# Nanobody variants against a Rieske domain-containing protein

Our target is a Rieske domain-containing protein from Gammaproteobacteria.

Target sequence: MSHILCKTSDIEDPGSKGFELKIKRKMQSIFVVHKDREFFAYYNDCPHTGATLEWQEDQFLDLDKALIQCATHDALFIINSGECIAGPCVGEALTSLPLSVIDDTLHLDI

Starting nanobody, numbered sequentially along the chain: QVQLVESGGGVVQPGRSLRLSCAASGFTSSIYLYGWYRQAPGKQRELVARIKFPSGSTNYADSVKGRFTISRDNSKNTMYLQMNSLKPEDTAVYYCAAVELLSPTKAKLYWGQGTQVTVSS

All the structures and outcomes here are computed predictions, and none has been measured in the laboratory.

## Pro104Trp

We begin in the binder's CDR3 with Pro104Trp, and predicted affinity decreases sharply. The proline rests against target Asp36, and its backbone hydrogen-bonds to target Lys35. With tryptophan, the nanobody cannot be placed reliably on the target. The large ring may be hard to accommodate, and the starting sequence remains our working design.

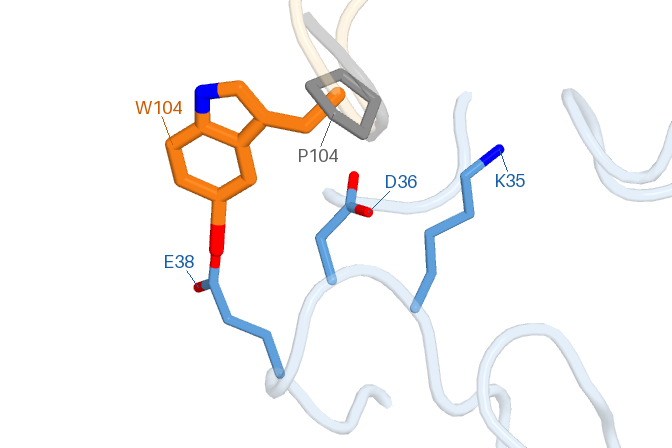
Pro104Trp beside target Lys35, Asp36 and Glu38, with the old side chain in gray, the new one in orange and target residues in blue. The close-ups each come from a single predicted structure, whose polar contacts are dashed; the description keeps to bonds found in a majority of the models.

## Asn59Leu/Leu101Arg/Pro104Asn/Thr105Ile

Asn59Leu/Leu101Arg/Pro104Asn/Thr105Ile, spanning CDR2 and CDR3, is predicted to be very damaging. Beforehand, binder Asn59 and Leu101 only graze the target. Pro104 is more engaged, as is Thr105, which lies against target Lys35, Phe40 and Ile79 and shares a backbone hydrogen bond with Asn80. The candidate yields no trustworthy complex, and we cannot single out a culprit.

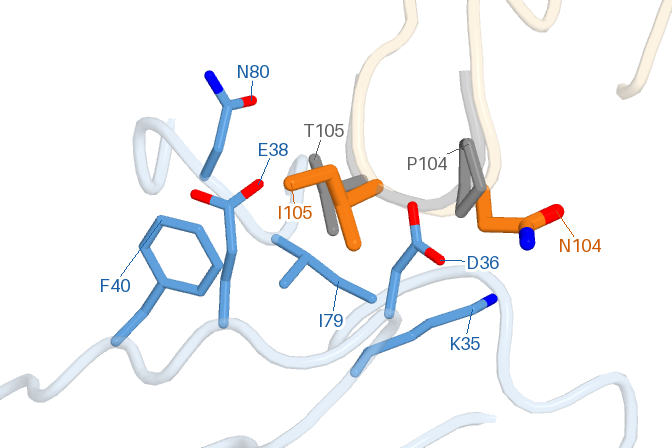
Thr105Ile and Pro104Asn near target Lys35, Asp36, Phe40, Ile79 and Asn80.

## Glu100Leu

With Glu100Leu in CDR3, predicted affinity increases. Neither side chain keeps a consistent contact with the target, but the binder's neighbouring Leu101 now settles against target Ala66. The benefit may be indirect, with the change from a charged to a hydrophobic residue altering how the loop sits. This candidate becomes the working design.

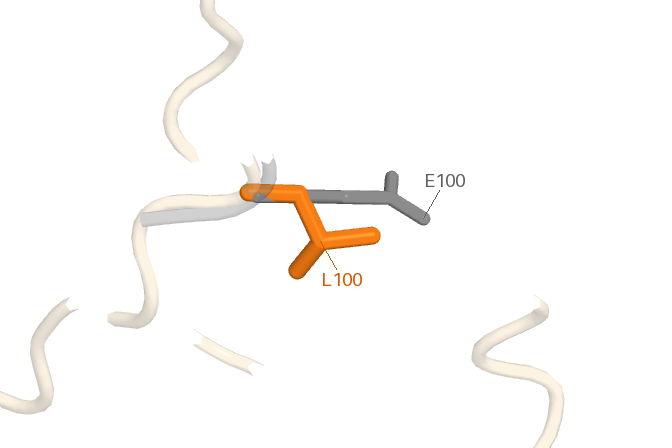
Glu100Leu, with no target residue near enough to be drawn.

## Ala107Val

Further along CDR3, Ala107Val is expected to hurt badly. The alanine just brushes target Leu67, Ile78 and Ile85. You might think valine would fill out that hydrophobic patch, yet it gives no dependable binding arrangement. Perhaps the loop has little room for a branched side chain here. We keep alanine.

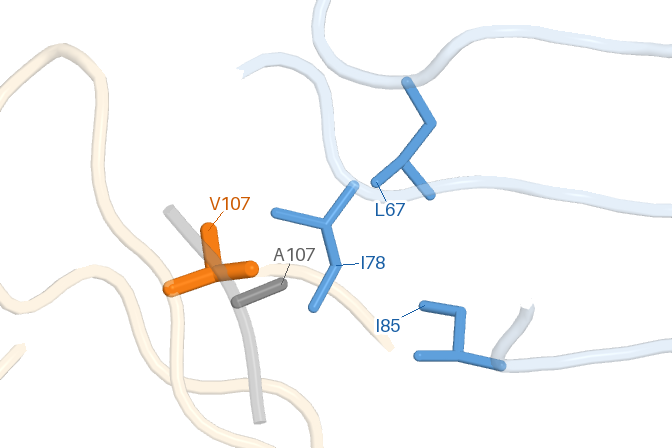
Ala107Val near target Leu67, Ile78 and Ile85.

## Lys52Met

Over in CDR2, Lys52Met is expected to make a weaker binder. The lysine forms a salt bridge with target Asp62, whereas the uncharged methionine leans on target Leu76. Binder Tyr32 also loses its hydrogen bond to target Asp64. The hydrophobic contact apparently does not repay those polar losses, so lysine stays.

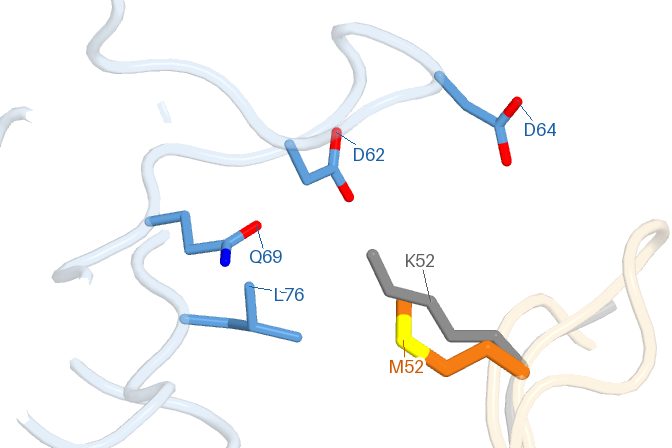
Lys52Met with target Asp62, Asp64, Gln69 and Leu76.

## Lys106Asp

Lys106Asp reverses a charge in CDR3 and is predicted to be advantageous. Both residues lie against target Asn80, so the contacts alone do not tell us why. A short, acidic side chain may better suit the loop or its electrostatic surroundings. We carry Asp106 forward alongside Leu100.

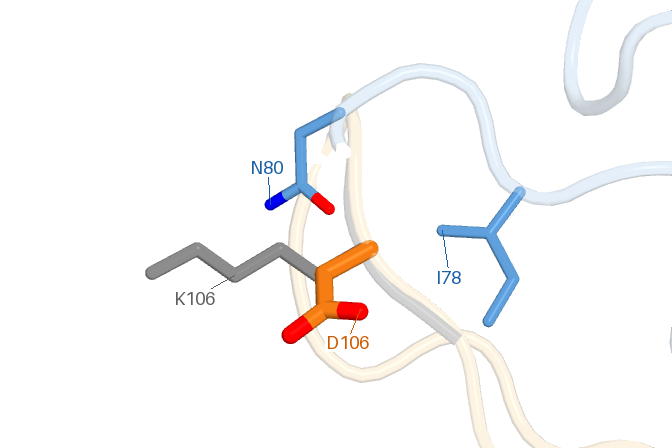
Lys106Asp next to target Ile78 and Asn80.

## Thr105Tyr

One residue back, Thr105Tyr brings a large decrease in predicted affinity. The threonine nestles among target Lys35, Phe40, Ile79 and Asn80. Tyrosine keeps most of this, including the backbone hydrogen bond to Asn80, but trades Lys35 for target Asp36 and Glu38, while binder Pro104 now presses on Lys35. The ring seems too large for the threonine's niche, and reaching new residues does not compensate.

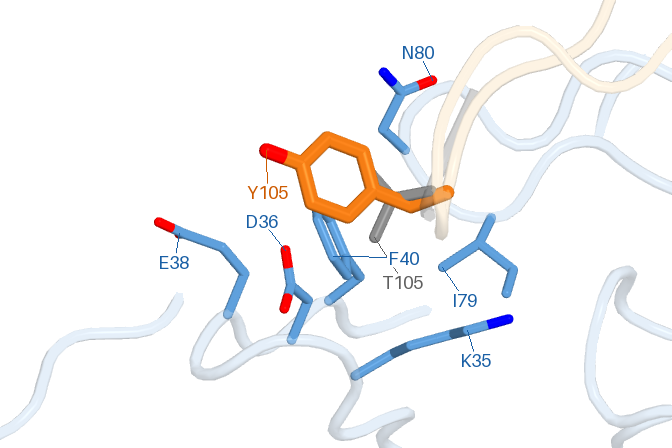
Thr105Tyr among target Lys35, Asp36, Glu38, Phe40, Ile79 and Asn80.

## Arg50Gly/Lys52Asn/Thr105Asp/Ala107Gly

The candidate Arg50Gly/Lys52Asn/Thr105Asp/Ala107Gly is expected to be a much weaker binder. In the working design's CDR2, Arg50 hydrogen-bonds to the backbone of target Asp74 and touches Leu76, while Lys52 pairs with target Asp62. The replacements remove both positive charges, put an acid where the binder faces target Phe40 and Ile79, and add flexible glycines. Any of these could matter, and there is no reliable complex to inspect.

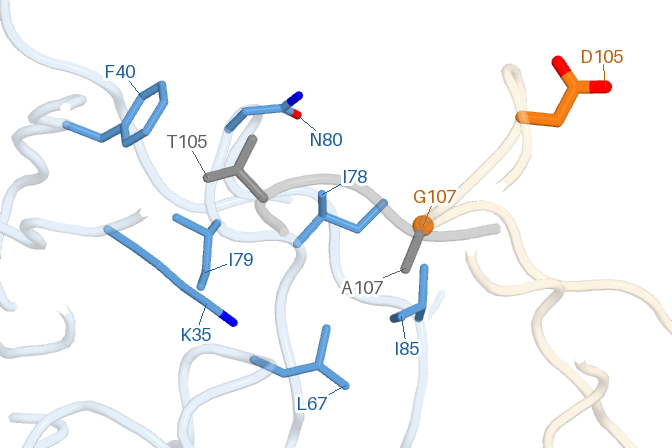
Thr105Asp and Ala107Gly, overlaid on the working design's pose, near target Lys35, Phe40, Leu67, Ile78, Ile79 and Ile85.

## Tyr32Phe/Asp106Thr/Ala107Tyr/Leu109Ile

For Tyr32Phe/Asp106Thr/Ala107Tyr/Leu109Ile, predicted affinity decreases steeply. Tyr32, in the binder's CDR1, hydrogen-bonds to target Asp62 and Asp64, and phenylalanine lacks its hydroxyl. In CDR3, position 107 grows considerably, Asp106 loses its charge, and Leu109, which meets target Ile85 and Val90, changes shape. The candidate's placement is uncertain, and these effects cannot be separated.

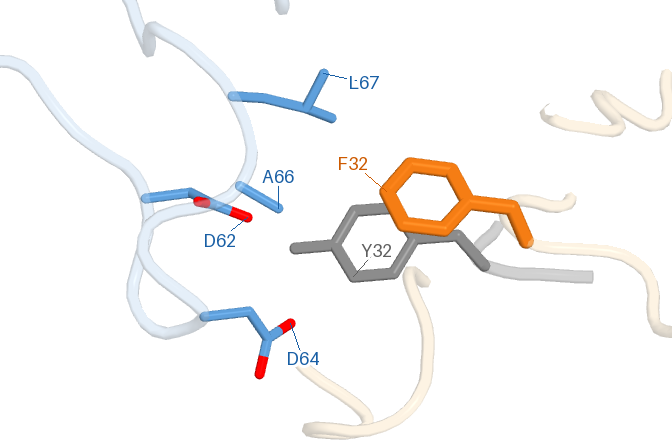
Tyr32Phe beside target Asp62, Asp64, Ala66 and Leu67.

## Asp106Leu

Now take Asp106Leu, which is predicted to be severely damaging. The aspartate sits against target Asn80, while the leucine candidate finds no convincing position on the target. Since lysine and aspartate both support a modelled interface, we might infer that this site prefers a polar side chain.

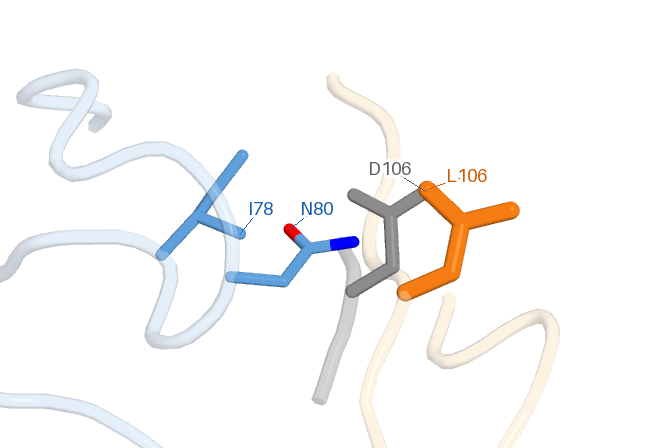
Asp106Leu near target Ile78 and Asn80.

## Asp106Val

Asp106Val, at the same position, is expected to hurt greatly. Valine touches target Asn80 just as aspartate does, so no lost contact accounts for the drop. The result again suggests that hydrophobic residues are unsuitable here, and the working design keeps Asp106.

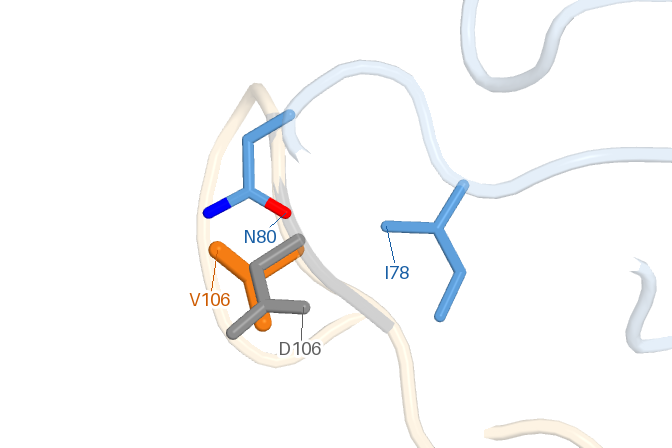
Asp106Val alongside target Ile78 and Asn80.

## Arg50Tyr/Phe53Leu/Pro54Arg/Thr105Ile

Arg50Tyr/Phe53Leu/Pro54Arg/Thr105Ile is expected to help. In CDR2, Tyr50 preserves the arginine's hydrogen bond to the target Asp74 backbone and its contact with Leu76, and also reaches target Ala86 and Gly87. A flat ring tipped with a hydroxyl plausibly suits this mix of nonpolar surface and exposed backbone. Binder Leu53 gives up the phenylalanine's faint contact with target Asp64, and position 54 has no lasting partner before or after.

In CDR3, Ile105 retains the threonine's contacts while offering a more hydrophobic surface to target Phe40 and Ile79. Elsewhere, framework Leu47 now meets target Pro88, and binder Asn59 moves its hydrogen bond from target Asp74 to the backbone of His73. We cannot credit any one replacement, and all four enter the working design.

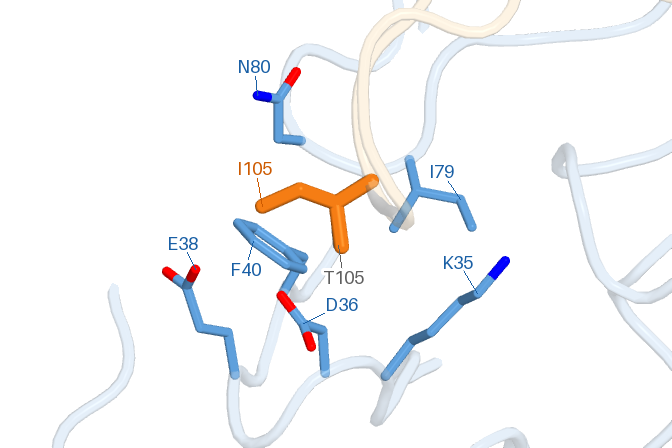
Thr105Ile among target Lys35, Phe40, Ile79 and Asn80.

## Ile105Val

Trimming a carbon with Ile105Val leaves predicted affinity about the same. Valine keeps the contacts with target Lys35, Phe40, Ile79 and Asn80, along with the backbone hydrogen bond. Either compact, beta-branched residue appears to fit. With no clear gain, we stay with isoleucine.

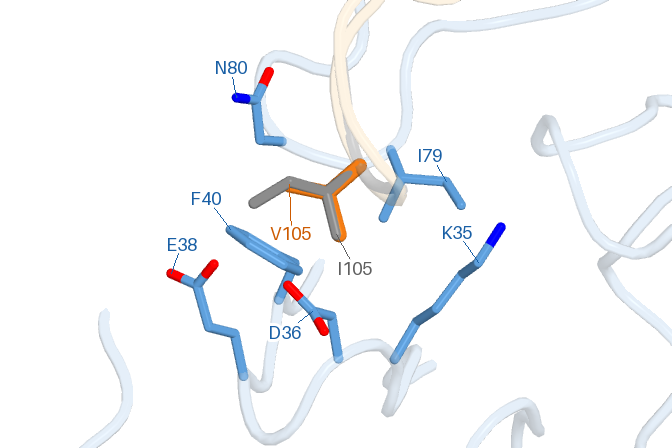
Ile105Val with target Lys35, Phe40, Ile79 and Asn80.

## Pro104Lys

Pro104Lys is predicted to be tolerated, with little change either way. Lysine maintains both the backbone hydrogen bond to target Lys35 and the contact with Asp36. So the proline ring seems dispensable, and tryptophan's trouble more likely comes from its rigid bulk. The working design retains proline.

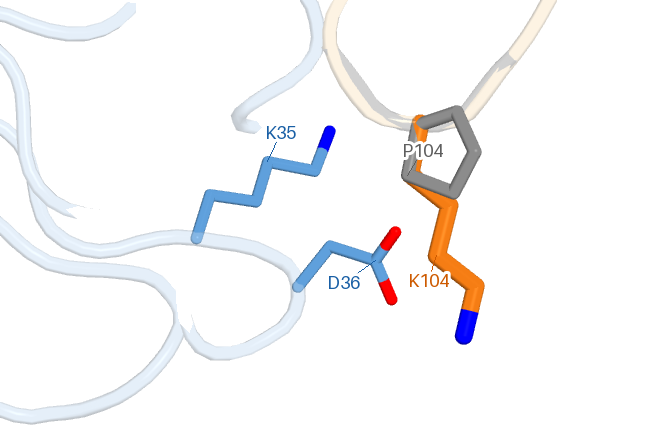
Pro104Lys beside target Lys35 and Asp36.

## Ile105Tyr

With Ile105Tyr, predicted affinity decreases. As before, tyrosine holds the backbone hydrogen bond to target Asn80 but leaves Lys35 for Asp36 and Glu38, and binder Pro104 picks up contact with Lys35. Seeing this against both threonine and isoleucine strengthens the inference that the site prefers something compact.

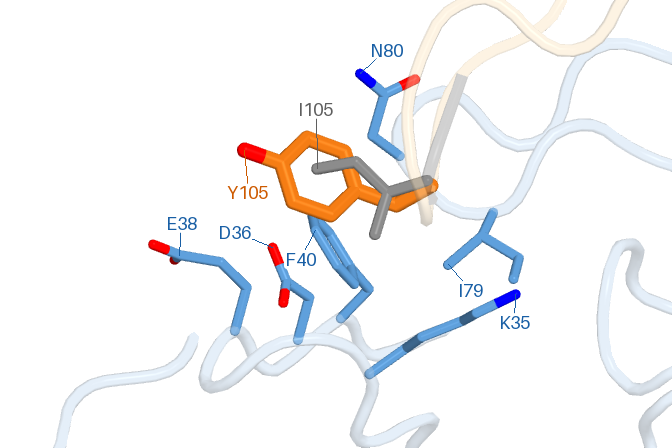
Ile105Tyr near target Lys35, Asp36, Glu38, Phe40, Ile79 and Asn80.

## Leu33Tyr/Tyr50Lys/Leu101Tyr/Ala107Trp

Leu33Tyr/Tyr50Lys/Leu101Tyr/Ala107Trp alters all three CDRs and is expected to be a far weaker binder. In the working design, Leu33 and Tyr50 both meet target Ala86, and Leu101 meets target Ala66. The candidate removes the Tyr50 ring and puts large aromatics in place of smaller residues. Crowding is plausible, but without a credible complex we cannot say where.

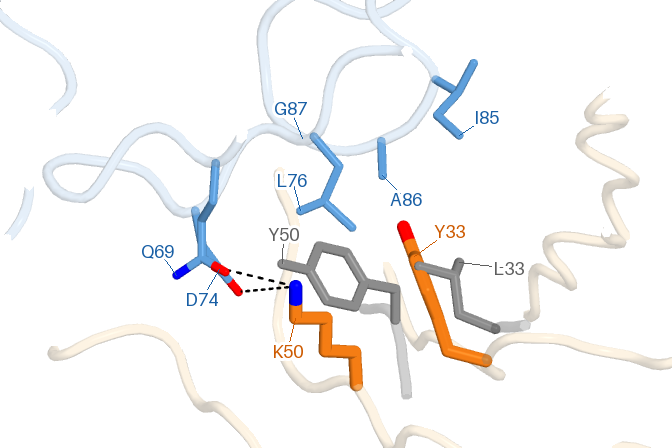
Tyr50Lys and Leu33Tyr near target Asp74, Leu76, Ala86 and Gly87.

## Tyr32Lys/Leu101Asn/Asp106Tyr/Leu109Val

Tyr32Lys/Leu101Asn/Asp106Tyr/Leu109Val is predicted to be highly damaging. Lysine might complement target Asp62 and Asp64, but it lacks the ring that Tyr32 lays against target Ala66 and Leu67. The other replacements change binder residues touching target Ala66, Asn80 and Ile85. No well-defined binding mode emerges, so their individual costs remain unknown.

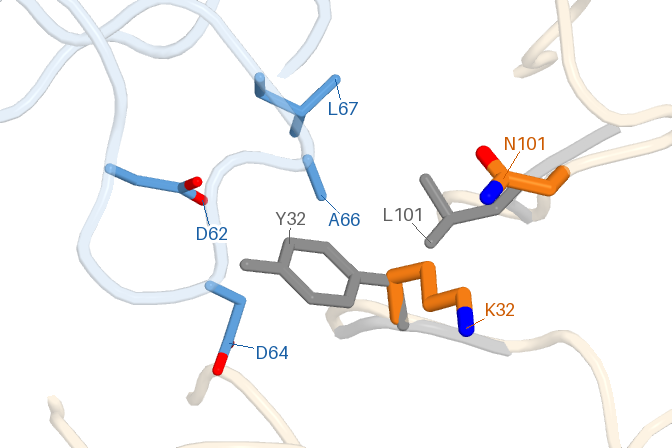
Tyr32Lys and Leu101Asn, overlaid on the working design's pose, near target Asp62, Asp64, Ala66 and Leu67.

## Ala107Ile

With Ala107Ile, predicted affinity decreases a great deal. Alanine sits lightly by target Leu67, Ile78 and Ile85, whereas isoleucine, like valine, leaves the complex unresolved. Both single replacements suggest that light contact need not mean spare room.

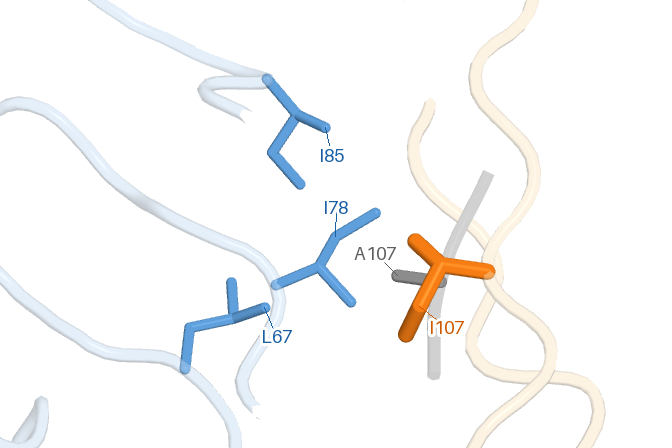
Ala107Ile beside target Leu67, Ile78 and Ile85.

## Arg50Tyr/Phe53Leu/Pro54Arg/Glu100Leu/Thr105Ile/Lys106Asp

The best design in the series carries these six replacements. It is expected to be a much stronger binder than the start, and its interface is modelled with confidence.

Its sequence: QVQLVESGGGVVQPGRSLRLSCAASGFTSSIYLYGWYRQAPGKQRELVAYIKLRSGSTNYADSVKGRFTISRDNSKNTMYLQMNSLKPEDTAVYYCAAVLLLSPIDAKLYWGQGTQVTVSS

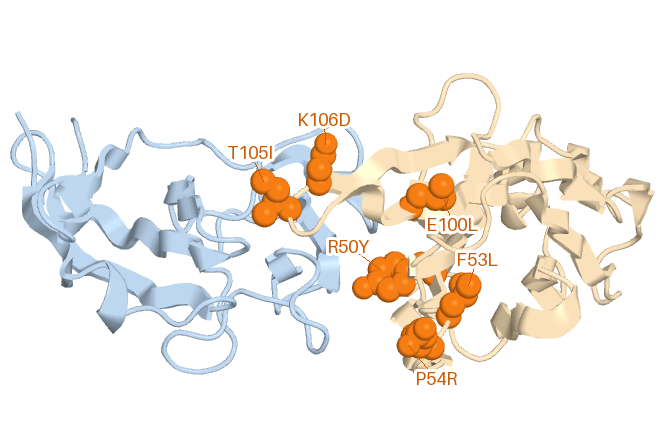
The whole complex, with the target in pale blue, the binder in pale orange and side chains that differ from the start as orange spheres.

So what does this target want from a binder? At target Asp62 and Asp64, the predictions favor a hydrogen-bonding Tyr32 and a positive Lys52, although Tyr32 is only ever replaced in combination. Binder Tyr37, Tyr50 and Asn59 hydrogen-bond to the target's backbone, while Leu33, Leu47, Val99, Leu101 and Leu109 supply hydrophobic contact.

In CDR3, the predictions favor leucine over glutamate at 100, proline or lysine at 104, a compact isoleucine or valine at 105, aspartate at 106 and a small alanine at 107. They argue against losing the salt bridge at 52, and against tryptophan at 104, tyrosine at 105, hydrophobic residues at 106 and added bulk at 107.